Designing a minibinder against a Nudix hydrolase domain

How does a small helical protein grip a site made mostly of loops, where aromatic rings lie among acidic and basic side chains that water already solvates well? That is the problem posed by this target, a Nudix hydrolase domain-containing protein from Actinomycetes.

Target sequence: MASGVLFTDGGDRVLLVEPSYKPQWEIPGGSVDENESPWATASRELAEELGMTRQPGRLLVVDHVLPQEPWTEAVVFVFDGGVLSQSEVDKLEFVDGEILSAGFYDIGQARKLLRDRLAGRVEAALSALQSGTTVLCEQGRPVG

Starting binder, 67 residues: SDERRRLLAAVIRRVERTFRRPGGEELFRRLSAERERLAARFLAGDDAALDEFLELHRAFFAEHDPD

Predicted complex (target, then binder):
Amino acid sequence: MASGVLFTDGGDRVLLVEPSYKPQWEIPGGSVDENESPWATASRELAEELGMTRQPGRLLVVDHVLPQEPWTEAVVFVFDGGVLSQSEVDKLEFVDGEILSAGFYDIGQARKLLRDRLAGRVEAALSALQSGTTVLCEQGRPVG
Amino acid sequence: SDERRRLLAAVIRRVERTFRRPGGEELFRRLSAERERLAARFLAGDDAALDEFLELHRAFFAEHDPD
Repeated sequence: MASGVLFTDGGDRVLLVEPSYKPQWEIPGGSVDENESPWATASRELAEELGMTRQPGRLLVVDHVLPQEPWTEAVVFVFDGGVLSQSEVDKLEFVDGEILSAGFYDIGQARKLLRDRLAGRVEAALSALQSGTTVLCEQGRPVG
Repeated sequence: SDERRRLLAAVIRRVERTFRRPGGEELFRRLSAERERLAARFLAGDDAALDEFLELHRAFFAEHDPD
């Protein structure tokens, strides 16, 4: 299991982070630890990556990730993080240097920085936020 | 240097969380031997070893990122 957090600028731009240890960009989040819930994981990752003590809001997306050798199937959760101003983003503390930078990007820009599955998941999360719903996805694509 | 040691520790934890799961054992084993050598060189005072450590992980995640 993994958890991510969707922040927006109050419009259609989403917060992406640039990790030091991989070439792909991400949304804030990570793998669920042993004996940790997805919601607790989201809170912990915000503190570890961004120095942020904010609790996530409601669930936006559940994404079923099909098995892909060597990986077994997984479930990824995306929670609402709320709105951040550019001033708040400029003040983020990248606590351990694990994250190099963060910024707001529209979906077209996000699709260029994120792997396809994550980009689809983020787009579904933004749609769920705007419609007041929760979306079930498979491989980063809404179903049903 | 204290910042760079914290970065080393953070990346180690990230990799363990990402790959210490069913299906990841062989990949984690392949990565661990080389990253342990680089970490030991860094802690022994070879500052450039951290940059090599990060590059190793970037290449590995480019190919094997589970998500």

All structures and outcomes here are computed predictions, not laboratory measurements. Each mutant is made from and compared with the working design, the best so far, and its changes are kept only where stated. Target residues are identified as such; all others are the binder's.

F19, in helix 1, rests against target W71, while L54, in helix 3, grazes target S20. How does F19A+L54V look for binding?

Result: Poor; predicted binding deteriorates. V54 still grazes target S20, but A19 has no lasting contact, so the lost aromatic packing is the likelier cause.

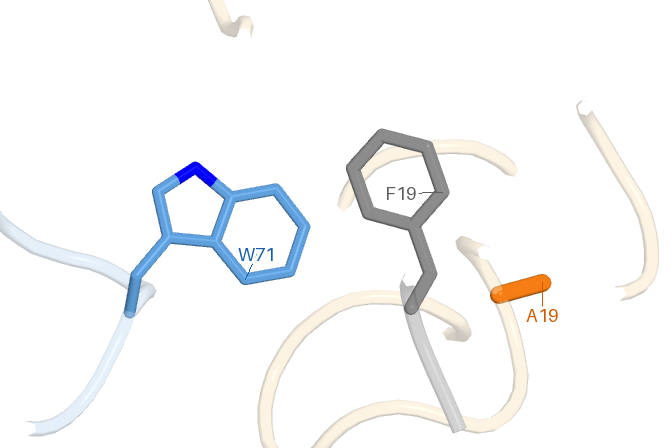
F19A beside target W71, with the old side chain gray, the new one orange and the target blue. Each close-up shows one of several predicted models, with close polar atoms joined by dashes; only those that persist from model to model count as bonds in the text.

R14, in helix 1, packs and hydrogen-bonds with target Y21 and forms salt bridges with target E45, E49 and E98; R35, in helix 2, has no steady partner. How does R14K+R35Q alter the interaction?

Result: The modelled interaction is essentially unaltered. K14 keeps the packing and salt bridges and bonds to the backbone of target G29, apparently standing in for arginine.

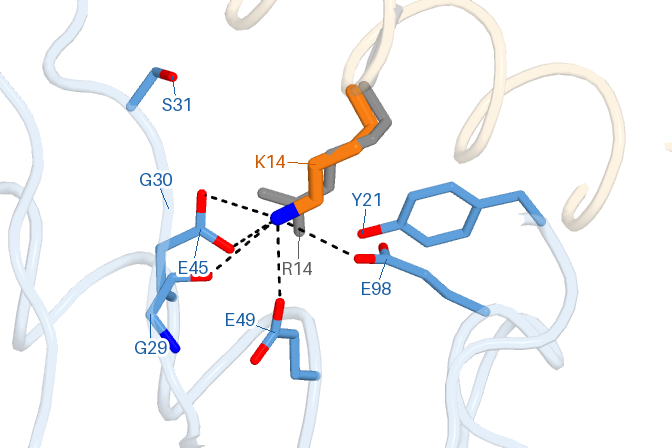
R14K with target Y21, G29, E45, E49 and E98.

R6, in helix 1, brushes target D96, and H57, in helix 3, brushes target Y21. Is R6I+H57S an upgrade?

Result: Yes, a predicted upgrade, and both changes are kept. I6 packs against target D96, while S57 meets target Y21 and hydrogen-bonds to its backbone. Either closer contact could explain the gain.

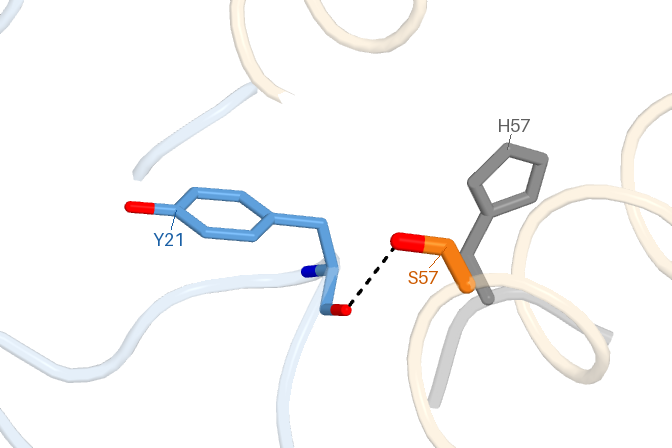
H57S beside target Y21.

In helix 3, R58 lies along target Y21, K22 and P23, bonding to that loop's backbone, and the backbone of H64 bonds to target W71. Does the binder bind better with R58E+H64M?

Result: No, it is predicted to be far worse, and it cannot be placed reliably on the target. Losing the arginine's fit along the loop may be responsible, though the changes are not separated.

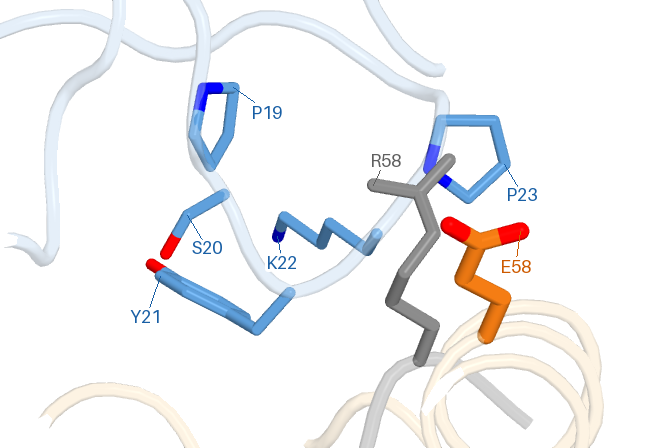
R58E with target Y21, K22 and P23.

I12 and V15, in helix 1, make no persistent target contact. Is I12L+V15T worth pursuing?

Result: Yes, it is expected to bind better, and both changes are kept. Neither new residue engages the target, but A10 trades target D96 for G97, R13 bonds to the backbone of target D96, and I6 and L7 lose their packing. The helix may settle differently, though no direct contact explains the gain.

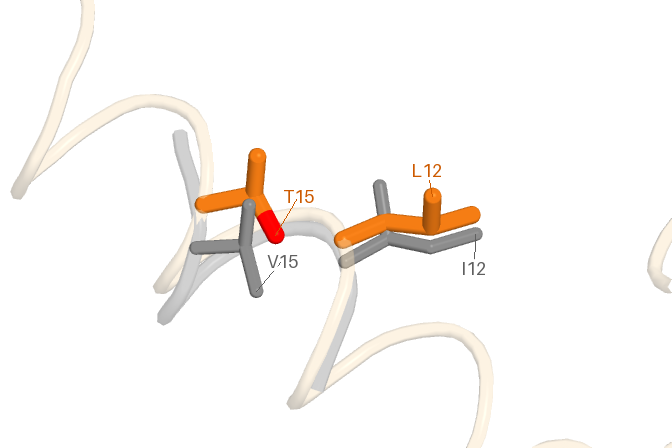
I12L+V15T, with the old binder laid onto the new pose.

F19 leans on target W71, which G24, in a binder loop, only skims. How does F19Y+G24V look for binding?

Result: Very poor; computed binding deteriorates sharply. V24 packs against target P70 and W71, while Y19 loses contact. Valine may crowd out the ring or strain a loop suited to flexible glycine.

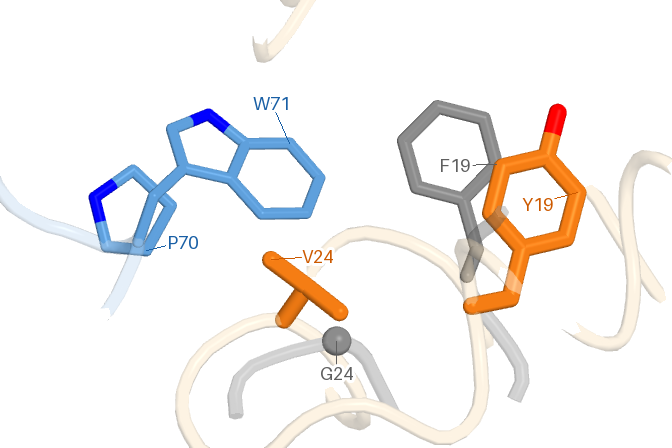
F19Y+G24V with target P70 and W71.

R14 now lies against target Y21 and pairs with target E98. How does R14M alter the interaction?

Result: The predicted interaction is enhanced, and M14 joins the working design. It packs against both target residues, R13 also packs against target E98, and S57 regains its bond to the backbone of target Y21. A flexible nonpolar chain probably fills this space without the cost of stripping water from a charge.

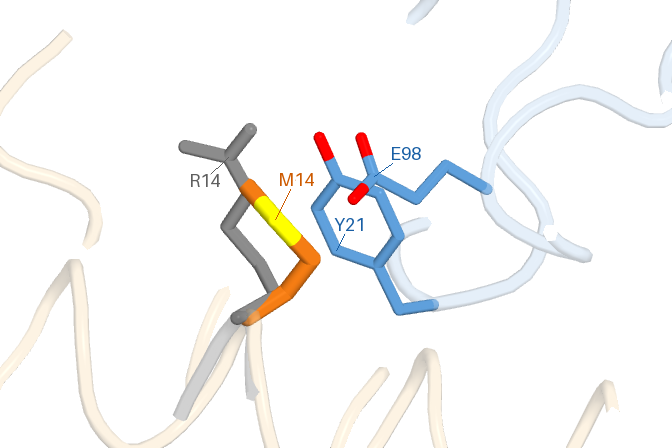
R14M with target Y21 and E98.

I6 contacts target D96, and M14 contacts target Y21 and E98. Is I6R+M14K an upgrade?

Result: No, it is a large predicted downgrade. K14 forms salt bridges with target E45, E49 and E98, yet R6 hardly reaches target D96, and A10 and R13 lose contacts along that loop. The added charge pairs seem a poor trade for close packing.

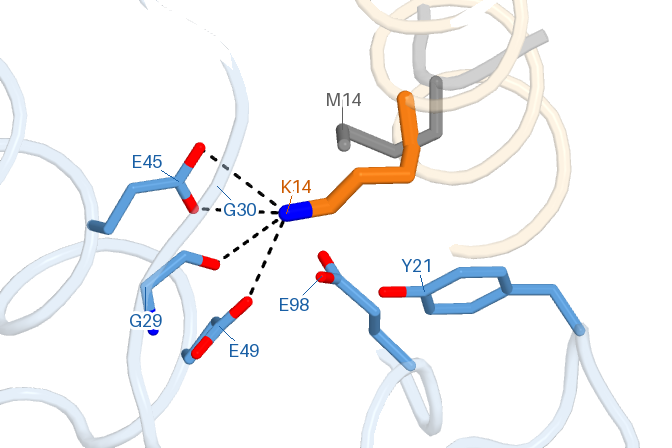
M14K with target Y21, E45, E49 and E98, the old binder laid onto the new pose.

M14 sits against target Y21 and E98. Does the binder bind better with M14V?

Result: No, modelled binding is worse. V14 touches both partners, but R13 loses its packing against target E98 and S57 its hydrogen bond. Short, branched valine may seat the neighboring residues less well.

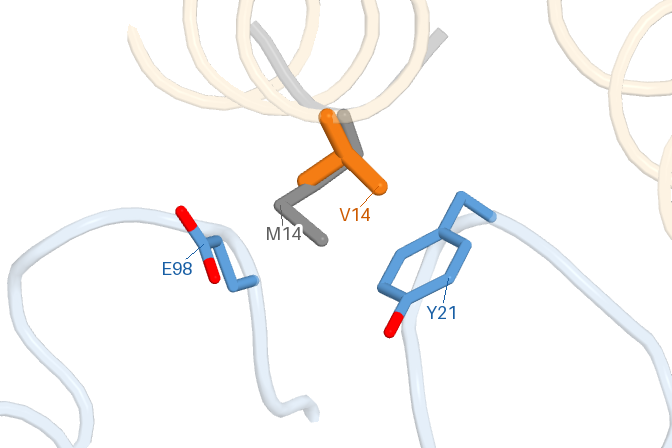
M14V with target Y21 and E98.

M14 spans target Y21 and E98, while the backbone of the terminal D67 bonds to target R117. Is M14H+D67S worth pursuing?

Result: No, it is expected to bind far worse. H14 packs only against target Y21, and the backbone of S67 bonds to target R115 instead. A rigid polar ring may fit badly, and the tail loses a negative charge near target arginines; either could matter.

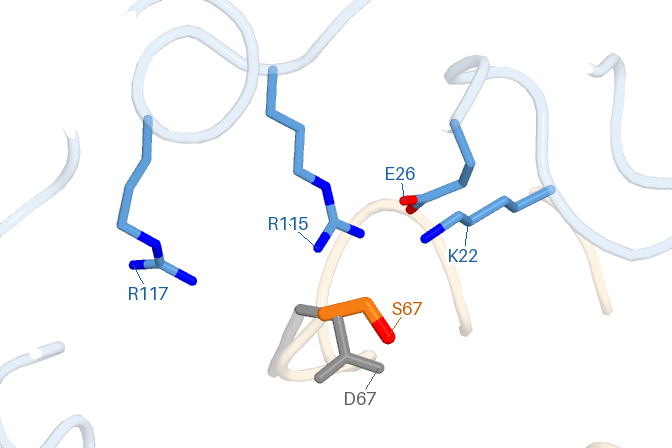
D67S with target K22, E26, R115 and R117.

S57 hydrogen-bonds to the backbone of target Y21, and H64 uses its own backbone to bond to target W71. How does S57T+H64Y look for binding?

Result: Poor; predicted binding declines. Y64 preserves its bond, but T57 merely brushes target Y21. Threonine's extra methyl may keep the hydroxyl out of position.

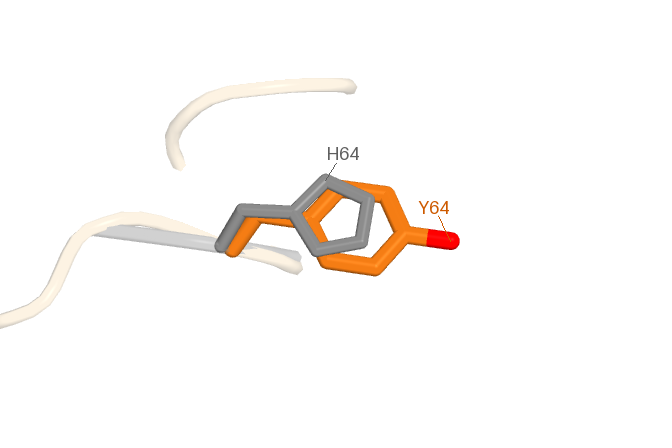
A close-up of H64Y.

G24 skims target W71, and R58 rests along target K22 and P23. How does G24P+R58Y alter the interaction?

Result: The computed interaction is greatly diminished, with no dependable bound arrangement to inspect. Proline may distort the binder loop, tyrosine may be unable to replace arginine, or both.

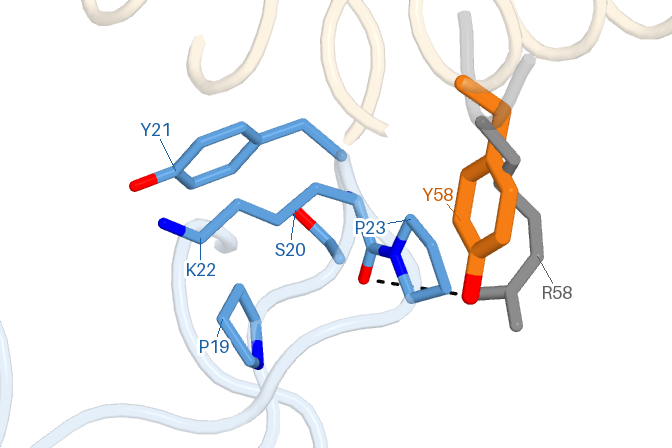
R58Y with target Y21, K22 and P23.

The ring of F19 meets target W71. Is F19Y alone an upgrade?

Result: No, it is predicted to be a sideways move. Y19 keeps the packing, so the added hydroxyl appears tolerated. This points to G24V as the likelier problem in the earlier pair, although the working design has since changed.

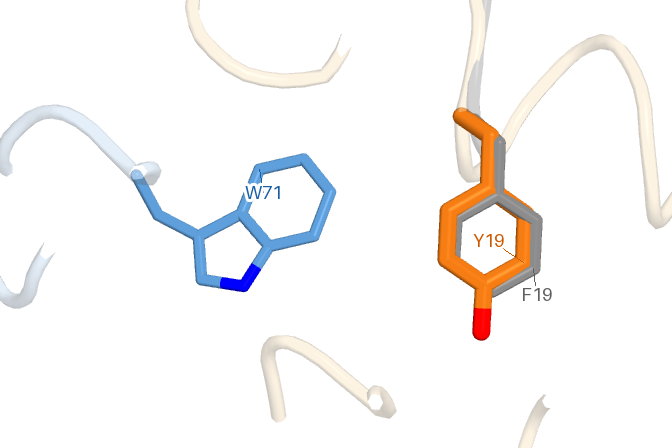
F19Y beside target W71.

A10, in helix 1, nestles against target G97 and E98, and loop residue R21 lies on target W71. Does the binder bind better with A10G+R21Y?

Result: No, predicted binding is far worse. G10 scarcely touches the acidic loop, and Y21 of the binder only grazes target S31. Both positions lose packing, and glycine may also loosen the helix.

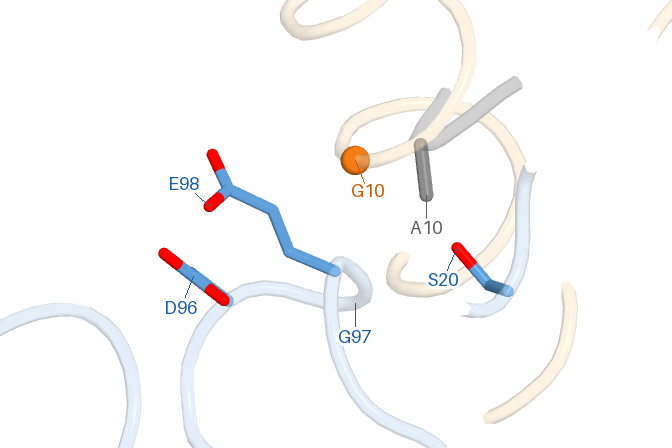
A10G with target S20, D96, G97 and E98.

R13 bonds to the backbone of target D96 and forms a salt bridge with target E98. In the tail, P66 packs against target W71 and its backbone bonds to target R117. Is R13K+P66Q worth pursuing?

Result: No, it is modelled to bind much worse. K13 only brushes target D96, and Q66 keeps the packing but loses the bond. Arginine's broad hydrogen-bonding group and proline's rigidity may both count.

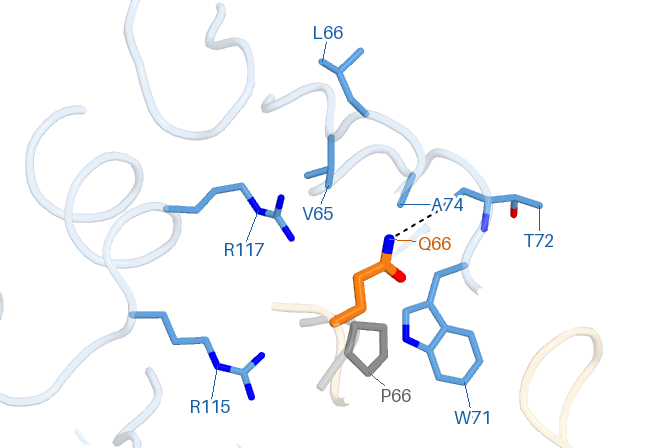
P66Q with target W71, R115 and R117.

R58 stretches along target K22 and P23. How does R58L look for binding?

Result: Very poor; predicted binding falls steeply, and the binder's placement becomes uncertain. This single change shows the position's importance. Leucine presumably lacks the reach or polar tip needed here.

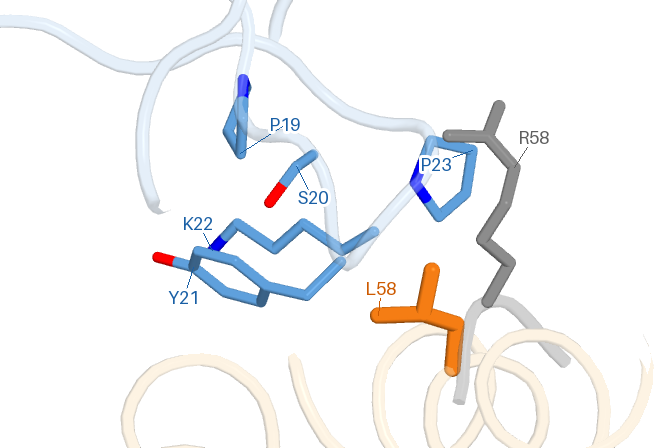
R58L with target Y21, K22 and P23, the mutant laid onto the earlier design's pose.

M14 packs against target Y21 and E98, while A62, in helix 3, lightly touches target P23 and Q24. How does M14I+A62S alter the interaction?

Result: The modelled interaction is diminished, even though S62 packs against target P23 and gains hydrogen bonds to target Q24 and R115. I14 keeps both partners, but R13 and S57 lose the same contacts as with valine, suggesting that branching near the backbone suits position 14 poorly.

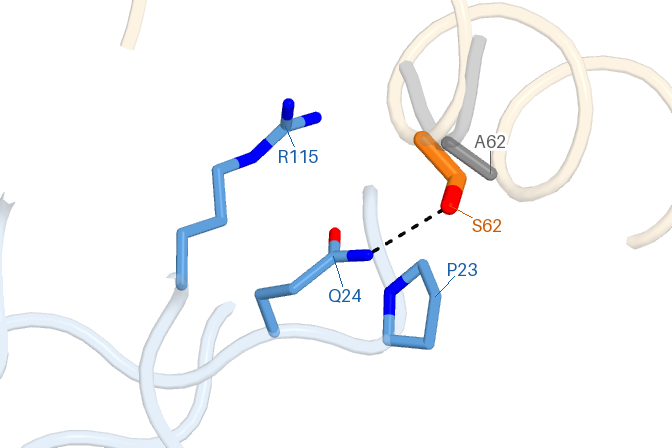
A62S with target P23, Q24 and R115.

The best design carries R6I+I12L+R14M+V15T+H57S. It is predicted to bind far better than the start, with a confidently modelled interface.

Final sequence: SDERRILLAAVLRMTERTFRRPGGEELFRRLSAERERLAARFLAGDDAALDEFLELSRAFFAEHDPD

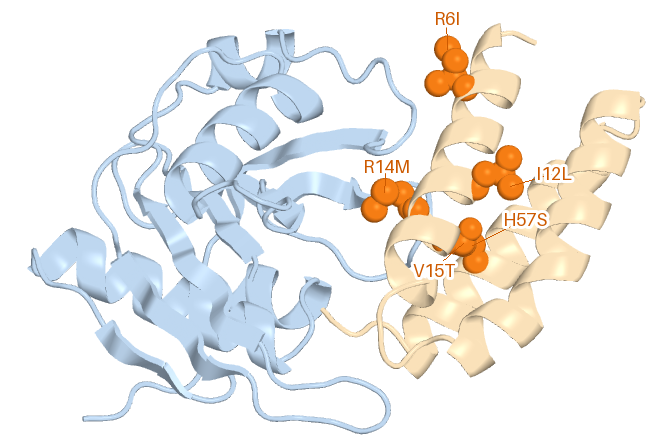
The final complex, with the target pale blue, the binder pale orange and side chains that differ from the start as orange spheres.

What does this target want from a binder? Along the target loop from D96 to E98, the predictions favor close packing: small A10, hydrogen-bonding R13 and flexible, nonpolar M14, which also reaches target Y21. I6 and the noncontacting L12 and T15 belong to favorable pairs, so their individual value is unresolved.

At target Y21 to P23, the predictions favor a small hydroxyl side chain at 57 and arginine at 58, with the untested F61 packing alongside. Around target W71, they favor phenylalanine or tyrosine at 19, with R21, G24 and P66 retained and an acidic tail near target R115 and R117.

They argue against replacing R58 or exchanging M14 for charged or beta-branched residues and, on the evidence of paired changes, against losing the ring at 19 or the glycine at 24. Extra salt bridges or hydrogen bonds do not by themselves ensure better predicted binding.